Side-chain swaps in a nanobody designed against a RelE/ParE family toxin

The target, a type II toxin-antitoxin system RelE/ParE family toxin from Roseivirga pacifica (possibly one domain of it), had this sequence: MKVIWTDKAKSHVRDIYNFYSKKVSVSLAKRISLRITQKPKILTKQPQIGQKETLLREINPELRYLVEGNYKIIYLLTNTEIVIVSVFDTRQEPNKIKNF

The starting nanobody had this sequence: EVQLLESGGGLVQPGGSLRLSCAASGRTFTLLRDAWFRQAPGKERELVSEIYVGLPADYADSVKGRFTISRDNSKNTLYLQMNSLKPEDTAVYYCNAGYRYSGRTYTYWGQGTLVTVSS

In silico complex, binder last:
């Protein structure tokens, strides 16, 4: 089963990279970005391993997520593919994030 | 194959309210995005509000605090609650939806519903 990244999810990873590149170092930005982009590879063999996402359910109640460090990687399953839809920092208050 | 049908438009006085609906029918797949756009006479179509899977709802600055987007998944229907309407909200409102199917993203548009805000 293929793992597909939406344009929005790719932009989230770019924003994370740019934040750490500017505020800390390129080395840290690369390491964090690599961990995030590599984490979903487990889904090719275990697509349902992620926890169910009970927030952000206005579209498609079948959202799941993986955790990599301080980040949630939110994905959904279709009949034929795994779609990574967003990545965000879990240290932000969930109500502020969930109430956008 | 997916058809979107807007309803709920009409003539309303400034300060009034309307609720738009967009019903999806036909063979539907994994929904990635629902959105409302509008086009005033002589202007380009603009995004009013959207719900993208995995993200909170988002709004154009001109409608924030006045409009609320929502969805009833059991009815496959998208809503736009429009409060405190102003003459500048006069436009044809379109719903737009993106679906994931067979390795591709397909985008559909409704035919529009007219909202006129006039004293």
């Amino acid at each position: 089963m293929k793992v597909i990244w939406t344009d929005k999810a790719k932009s989230h990873v770019r924003d994370i990279y740019n934040f750490y590149s500017k505020k800390v170092s390129v080395s840290l930005a690369k390491r964090i970005s690599l961990r995030i982009t590599q984490k979903p590879k487990i889904l090719t063999k275990q697509p349902q391993i992620g926890q169910k996402e009970t927030l952000l359910r206005e579209i498609n109640p079948e959202l799941r997520y993986l955790v990599e460090g301080n980040y949630k990687i939110i994905y959904l399953l279709t009949n034929t593919e795994i779609v990574i839809v967003s990545v965000f920092d879990t240290r932000q208050e969930p109500n502020k994030i969930k109430n956008f | 194959e997916v058809q979107l049908l807007e309803s709920g438009g009409g003539l309303v006085q400034p300060g009034g309210s309307l609720r738009l609906s967009c019903a999806a029918s036909g063979r539907t797949f994994t929904l990635l995005r629902d959105a409302w756009f509008r086009q005033a006479p002589g202007k380009e179509r603009e995004l009013v509000s959207e719900i993208y899977v995995g993200l909170p709802a988002d709004y154009a600055d001109s409608v924030k605090g006045r409009f609320t987007i929502s969805r009833d998944n059991s009815k496959n229907t998208l809503y736009l609650q429009m409060n405190s309407l102003k003459p500048e909200d006069t436009a044809v409102y379109y719903c737009n939806a993106g679906y994931r199917y067979s390795g591709r993203t397909y985008t559909y548009w409704g035919q529009g519903t007219l909202v006129t805000v006039s004293s």

Residues were numbered sequentially along each chain, not by an antibody scheme. All structures and outcomes here were computed predictions, and real binding may differ.

The site on the target included a hydrophobic strand surface (I4, L63, I74, L76, V83, V85) with S86 alongside, the helix residue K8, and loop residues T6, R57 to N60, T78 and E81. At the start, the binder's CDR1 rested against target I59, L76 and T78, while its CDR2 stretched from target K8 across V85 to E58. Binder E50 and R100 formed salt bridges with target K8 and E81, respectively. The starting design served as the first lead.

(1) The first mutant combined L31→V, D34→E and G54→S, and the predicted effect was positive. Binder G54 had only grazed the target, whereas serine lay against target I74 and hydrogen-bonded to S86. Binder V31 kept the contact with target I59, and E34 found no steady partner. Elsewhere, binder L32 met target T6 and binder Y52 bonded to the backbone of target V85, although the bridge from binder E50 and a contact with target H12 were lost. The new hydroxyl plausibly helped, but its share could not be separated. All three swaps were kept.

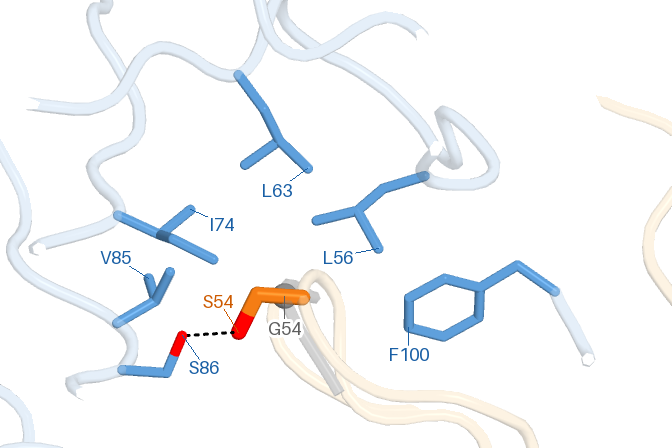
G54→S is shown near target I74, V85 and S86, with the old side chain gray, the new one orange and target residues blue. The close-ups each come from a single predicted structure, whose polar contacts are dashed; the text follows the consensus of the predictions, so the two can differ.

(2) With L55→D, the modelled interaction got stronger. The leucine had merely leaned on target K8, while aspartate formed a salt bridge with it, probably a better use of a lysine that had lost its acidic partner. The pose also shifted: binder T30 gained target L76, binder I51 gained E58, and binder V53 exchanged target L63 for P61. This mutant became the current lead.

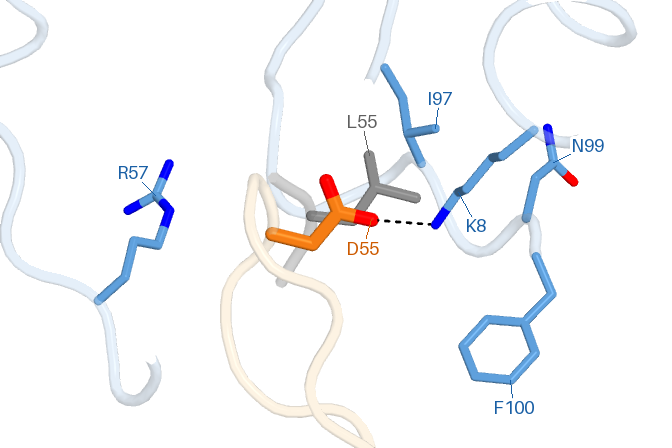
L55→D is shown with target K8 and R57.

(3) L32→F, E50→D and D58→Y together had a strongly negative predicted effect. The mutant could not be placed reliably on the target, so its contacts were unknown. In the current lead, binder L32 touched target T6, binder E50 only brushed target F100, and binder D58 had no steady contact. Phenylalanine may have been too bulky beside T6, though any of the swaps could have contributed.

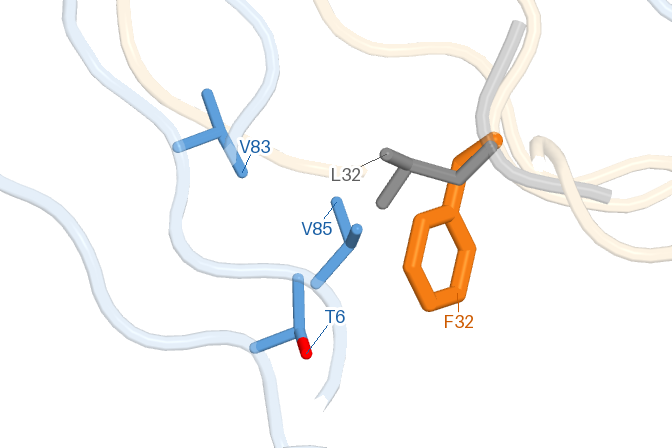
L32→F is laid onto the earlier pose, beside target T6, V83 and V85.

(4) The modelled interaction became much weaker with V53→G, D55→L and A57→P, and no dependable pose emerged. Glycine removed the side chain that had covered target I59, P61 and V85, and leucine could not keep the salt bridge to target K8. Proline, at a position that only skimmed target E58, may also have constrained the binder's CDR2 backbone.

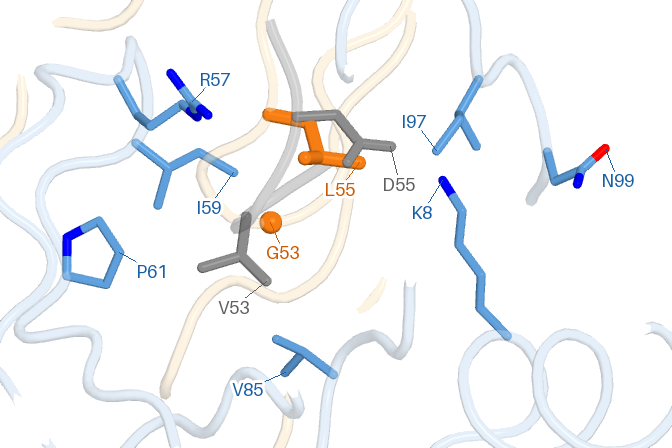
D55→L and V53→G are laid onto the earlier pose, near target K8, I59, P61 and V85.

(5) For P56→A, A57→F and R100→K, the predicted effect was sharply negative, leaving the pose uncertain. Binder R100 had paired with target E81 and lain against V83. Lysine kept the charge but lacked arginine's reach and broad hydrogen-bonding head. The mutant also lost the proline that touched target N95 and added a ring beside it, so lysine could not be blamed alone.

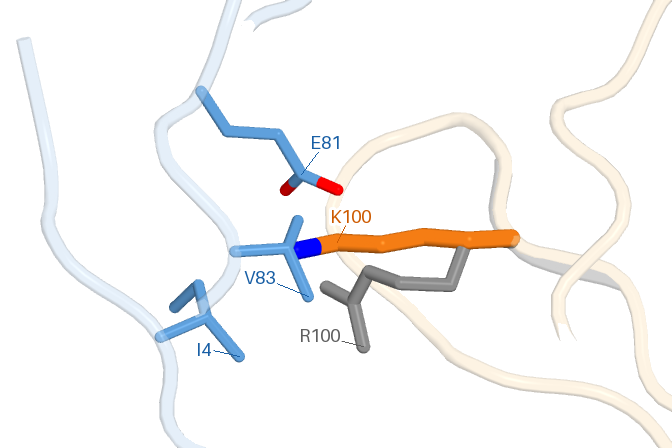
R100→K is laid onto the earlier pose, with target I4, E81 and V83.

(6) Combining V53→T, S54→L and R100→S greatly weakened the modelled interaction, and the binder had no convincing placement. Threonine brought a hydroxyl to the nonpolar patch at target I59 and V85. Leucine lacked the hydroxyl with which binder S54 had bonded to target S86, and serine at position 100 could not form a salt bridge with target E81. Each was a plausible cost.

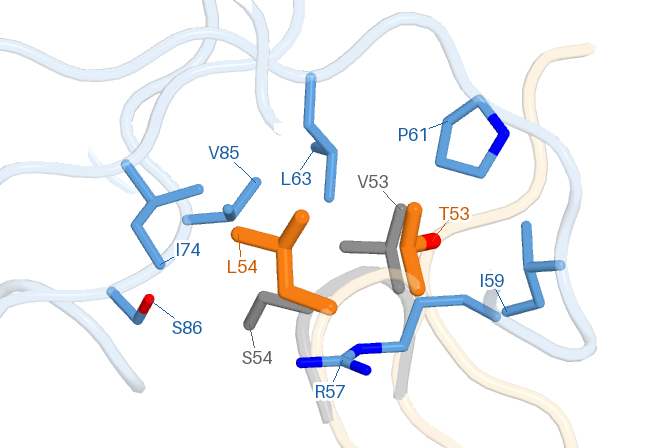
S54→L and V53→T are laid onto the earlier pose, among target I59, I74, V85 and S86.

(7) A large negative effect was predicted for L32→F, I51→L and R100→L. The resulting pose was too uncertain to interpret. Binder I51 had rested on target E58 and I59, and leucine was a conservative replacement. The ring introduced near target T6 and the loss of the charge facing target E81 were more drastic changes, although neither was isolated.

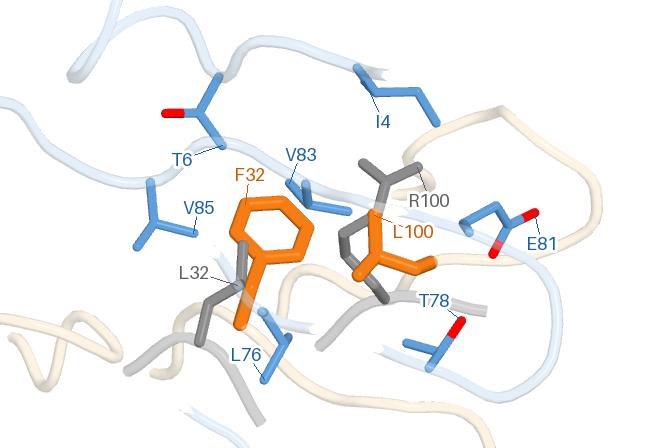
R100→L and L32→F are shown with target T6, E81, V83 and V85.

(8) V53→K, P56→T and D58→E made the modelled interaction far weaker, with no trustworthy pose. Lysine put a long, charged chain where valine had met target I59, P61 and V85, a probable mismatch. Threonine replaced the rigid proline next to target N95, while binder position 58 had no steady contact to lose.

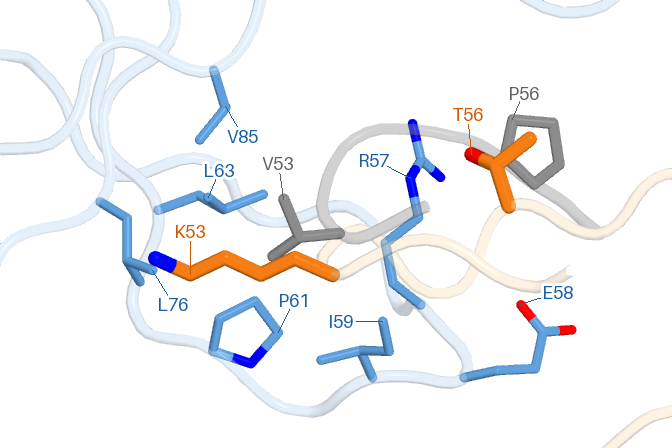
V53→K and P56→T are laid onto the earlier pose, near target E58, I59, P61 and V85.

(9) The mutant carrying E50→D, P56→E and R100→M had a markedly negative predicted effect and did not settle into a reliable pose. Methionine could in principle still lie along target V83, but offered no charge to E81. Replacing binder P56 may have loosened CDR2, and the slight contact of binder E50 with target F100 explained little.

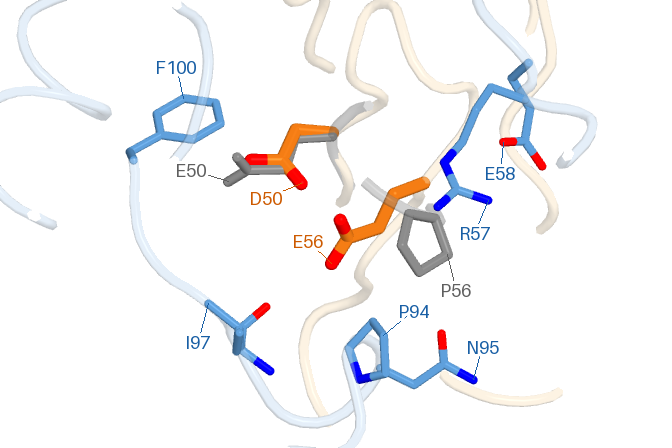
P56→E and E50→D are laid onto the earlier pose, near target E58, N95 and F100.

(10) After R33→T, I51→Y and S54→W, the modelled interaction was much weaker and the placement doubtful. Binder R33 had only grazed target I59. Binder S54, however, had sat against target I74, bonding to S86 and, through a backbone hydrogen bond, to R57. Tryptophan probably crowded that space, and tyrosine may have fitted poorly against target E58 and I59.

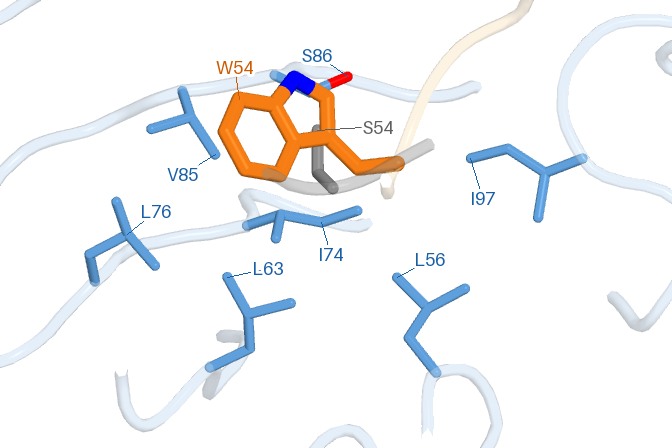
S54→W is shown among target L63, I74, V85 and S86.

(11) For I51→L, S102→G and T107→N, the predicted effect was positive. Binder L51 touched target E58 and I59 just as isoleucine had, and neither CDR3 position made steady contact before or after, so the contacts did not explain the gain. The result did suggest that I51→L had not been the main fault in mutant 7. All three swaps passed into the current lead.

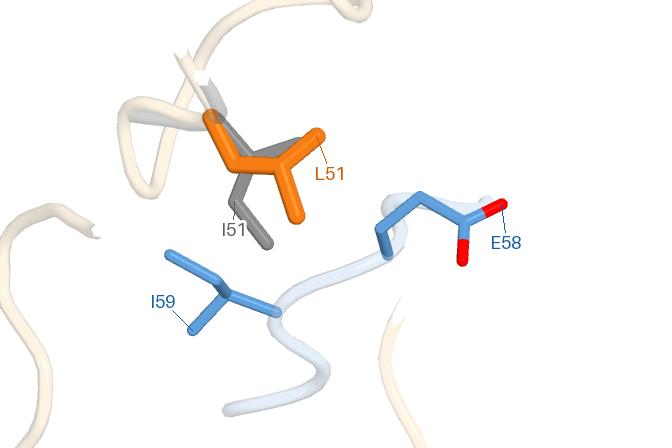
I51→L is shown beside target E58 and I59.

(12) L32→W, L51→N and Y52→D weakened the modelled interaction severely, and no pose could be trusted. Binder Y52 had lain against target K8 and V85 while hydrogen-bonding to T6 and the V85 backbone, a span that aspartate was probably too short to cover. The mutant also placed a large ring near target T6 and a polar amide against target I59.

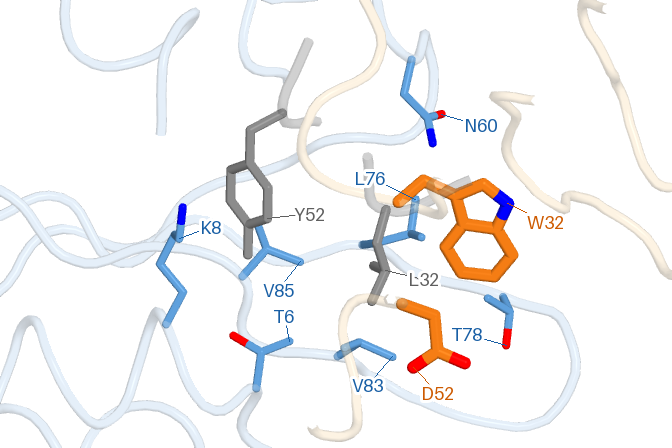
L32→W and Y52→D are shown with target T6, K8, V83 and V85.

(13) On its own, L51→Q had a strongly negative predicted effect. The binder lost its well-defined pose, and here a single swap was responsible. Leucine had nestled against target E58 and I59. Since isoleucine had also served there, the position appeared to need a branched, nonpolar side chain, which glutamine could not supply.

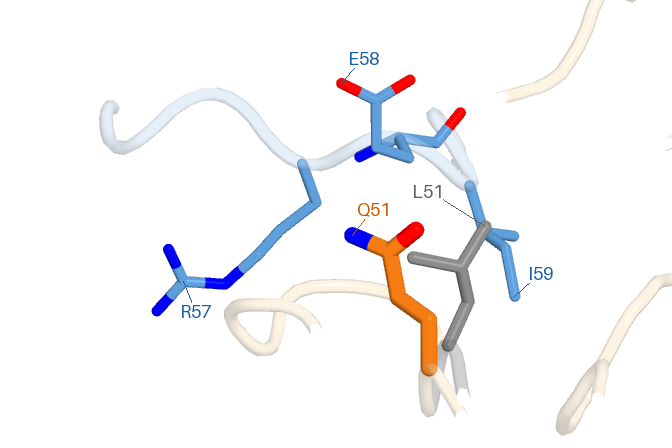
L51→Q is laid onto the earlier pose, beside target R57, E58 and I59.

(14) The modelled interaction got far weaker with E50→V. The glutamate had made only fleeting contact with target K8. Valine instead gathered with binder R33, A35 and F37 around target F100, while binder Y52 lost its hydrogen bonds to target T6 and the V85 backbone, along with its packing against V85. The new hydrophobic patch seemed to have formed at the expense of more valuable contacts.

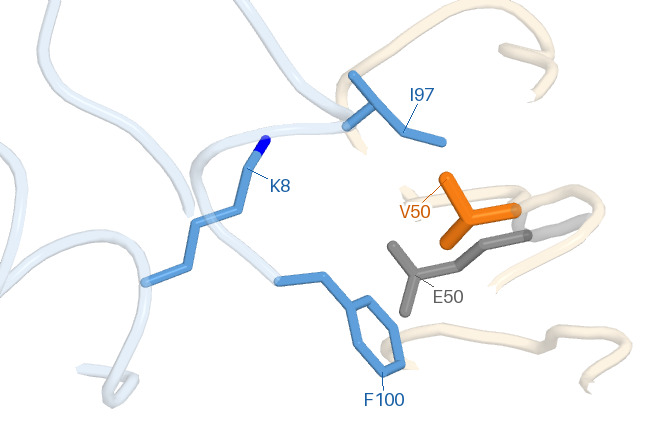
E50→V is shown with target K8, I97 and F100.

(15) V31→L, S54→G and G102→S, all returns to starting residues, produced a large negative predicted effect and an unreliable pose. Glycine gave up the side chain that touched target I74 and bonded to S86, which was the likeliest cost. Both leucine and valine at binder position 31 had previously contacted target I59, and position 102 had no steady partner.

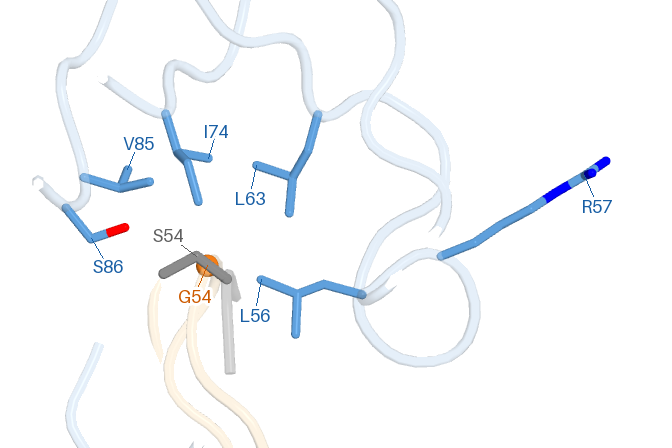
S54→G is shown near target R57, I74, V85 and S86.

(16) With L51→I, V53→T and D55→L, the modelled interaction weakened greatly, and the placement was again uncertain. Isoleucine had already been accommodated against target E58 and I59. Suspicion therefore fell more on the hydroxyl introduced where binder V53 met target I59, L76 and V85, and on the lost salt bridge to target K8.

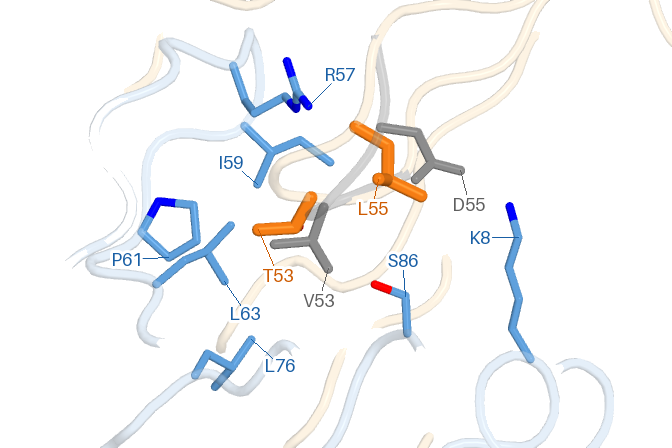
V53→T and D55→L are laid onto the earlier pose, near target K8, I59 and L76.

The best design overall was mutant 11, which carried L31→V, D34→E, I51→L, G54→S, L55→D, S102→G and T107→N. Its modelled interaction was far stronger than that of the start, and its interface was predicted with confidence.

Its sequence was: EVQLLESGGGLVQPGGSLRLSCAASGRTFTVLREAWFRQAPGKERELVSELYVSDPADYADSVKGRFTISRDNSKNTLYLQMNSLKPEDTAVYYCNAGYRYGGRTYNYWGQGTLVTVSS

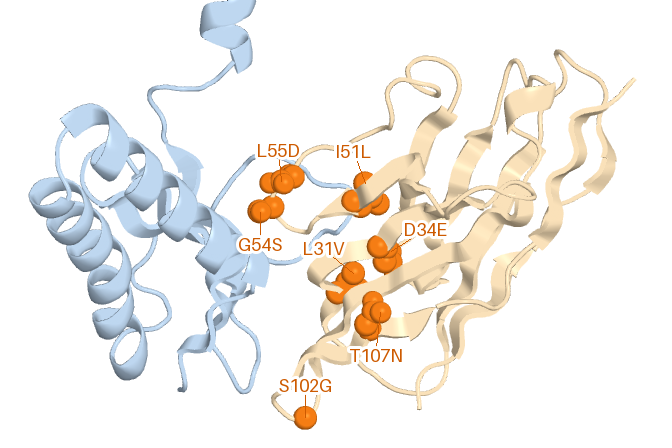
The final complex is shown with the target pale blue, the binder pale orange and the side chains that differ from the start as orange spheres.

The predictions favored an interface centered on binder positions 51 to 55. These called for a branched aliphatic residue at 51 against target E58 and I59, tyrosine at 52 for T6, K8 and V85, valine at 53 over I59, L76 and V85, serine at 54 for S86, and aspartate at 55 for K8. Around them, binder R100 paired with target E81, binder T30, V31 and L32 met target T78, I59 and T6, and framework R71 and N73 held target E58.

The clearest changes to avoid, each tested alone, were glutamine at binder position 51 and valine at 50. Aromatic rings at 32 or 51, polar side chains at 53, bulk at 54, and loss of Y52, P56 or R100 also appeared unfavorable, but were tested only in combination. Overall, the predictions favored compact nonpolar side chains over the target's hydrophobic surface, with hydrogen bonds and complementary charges around its edge.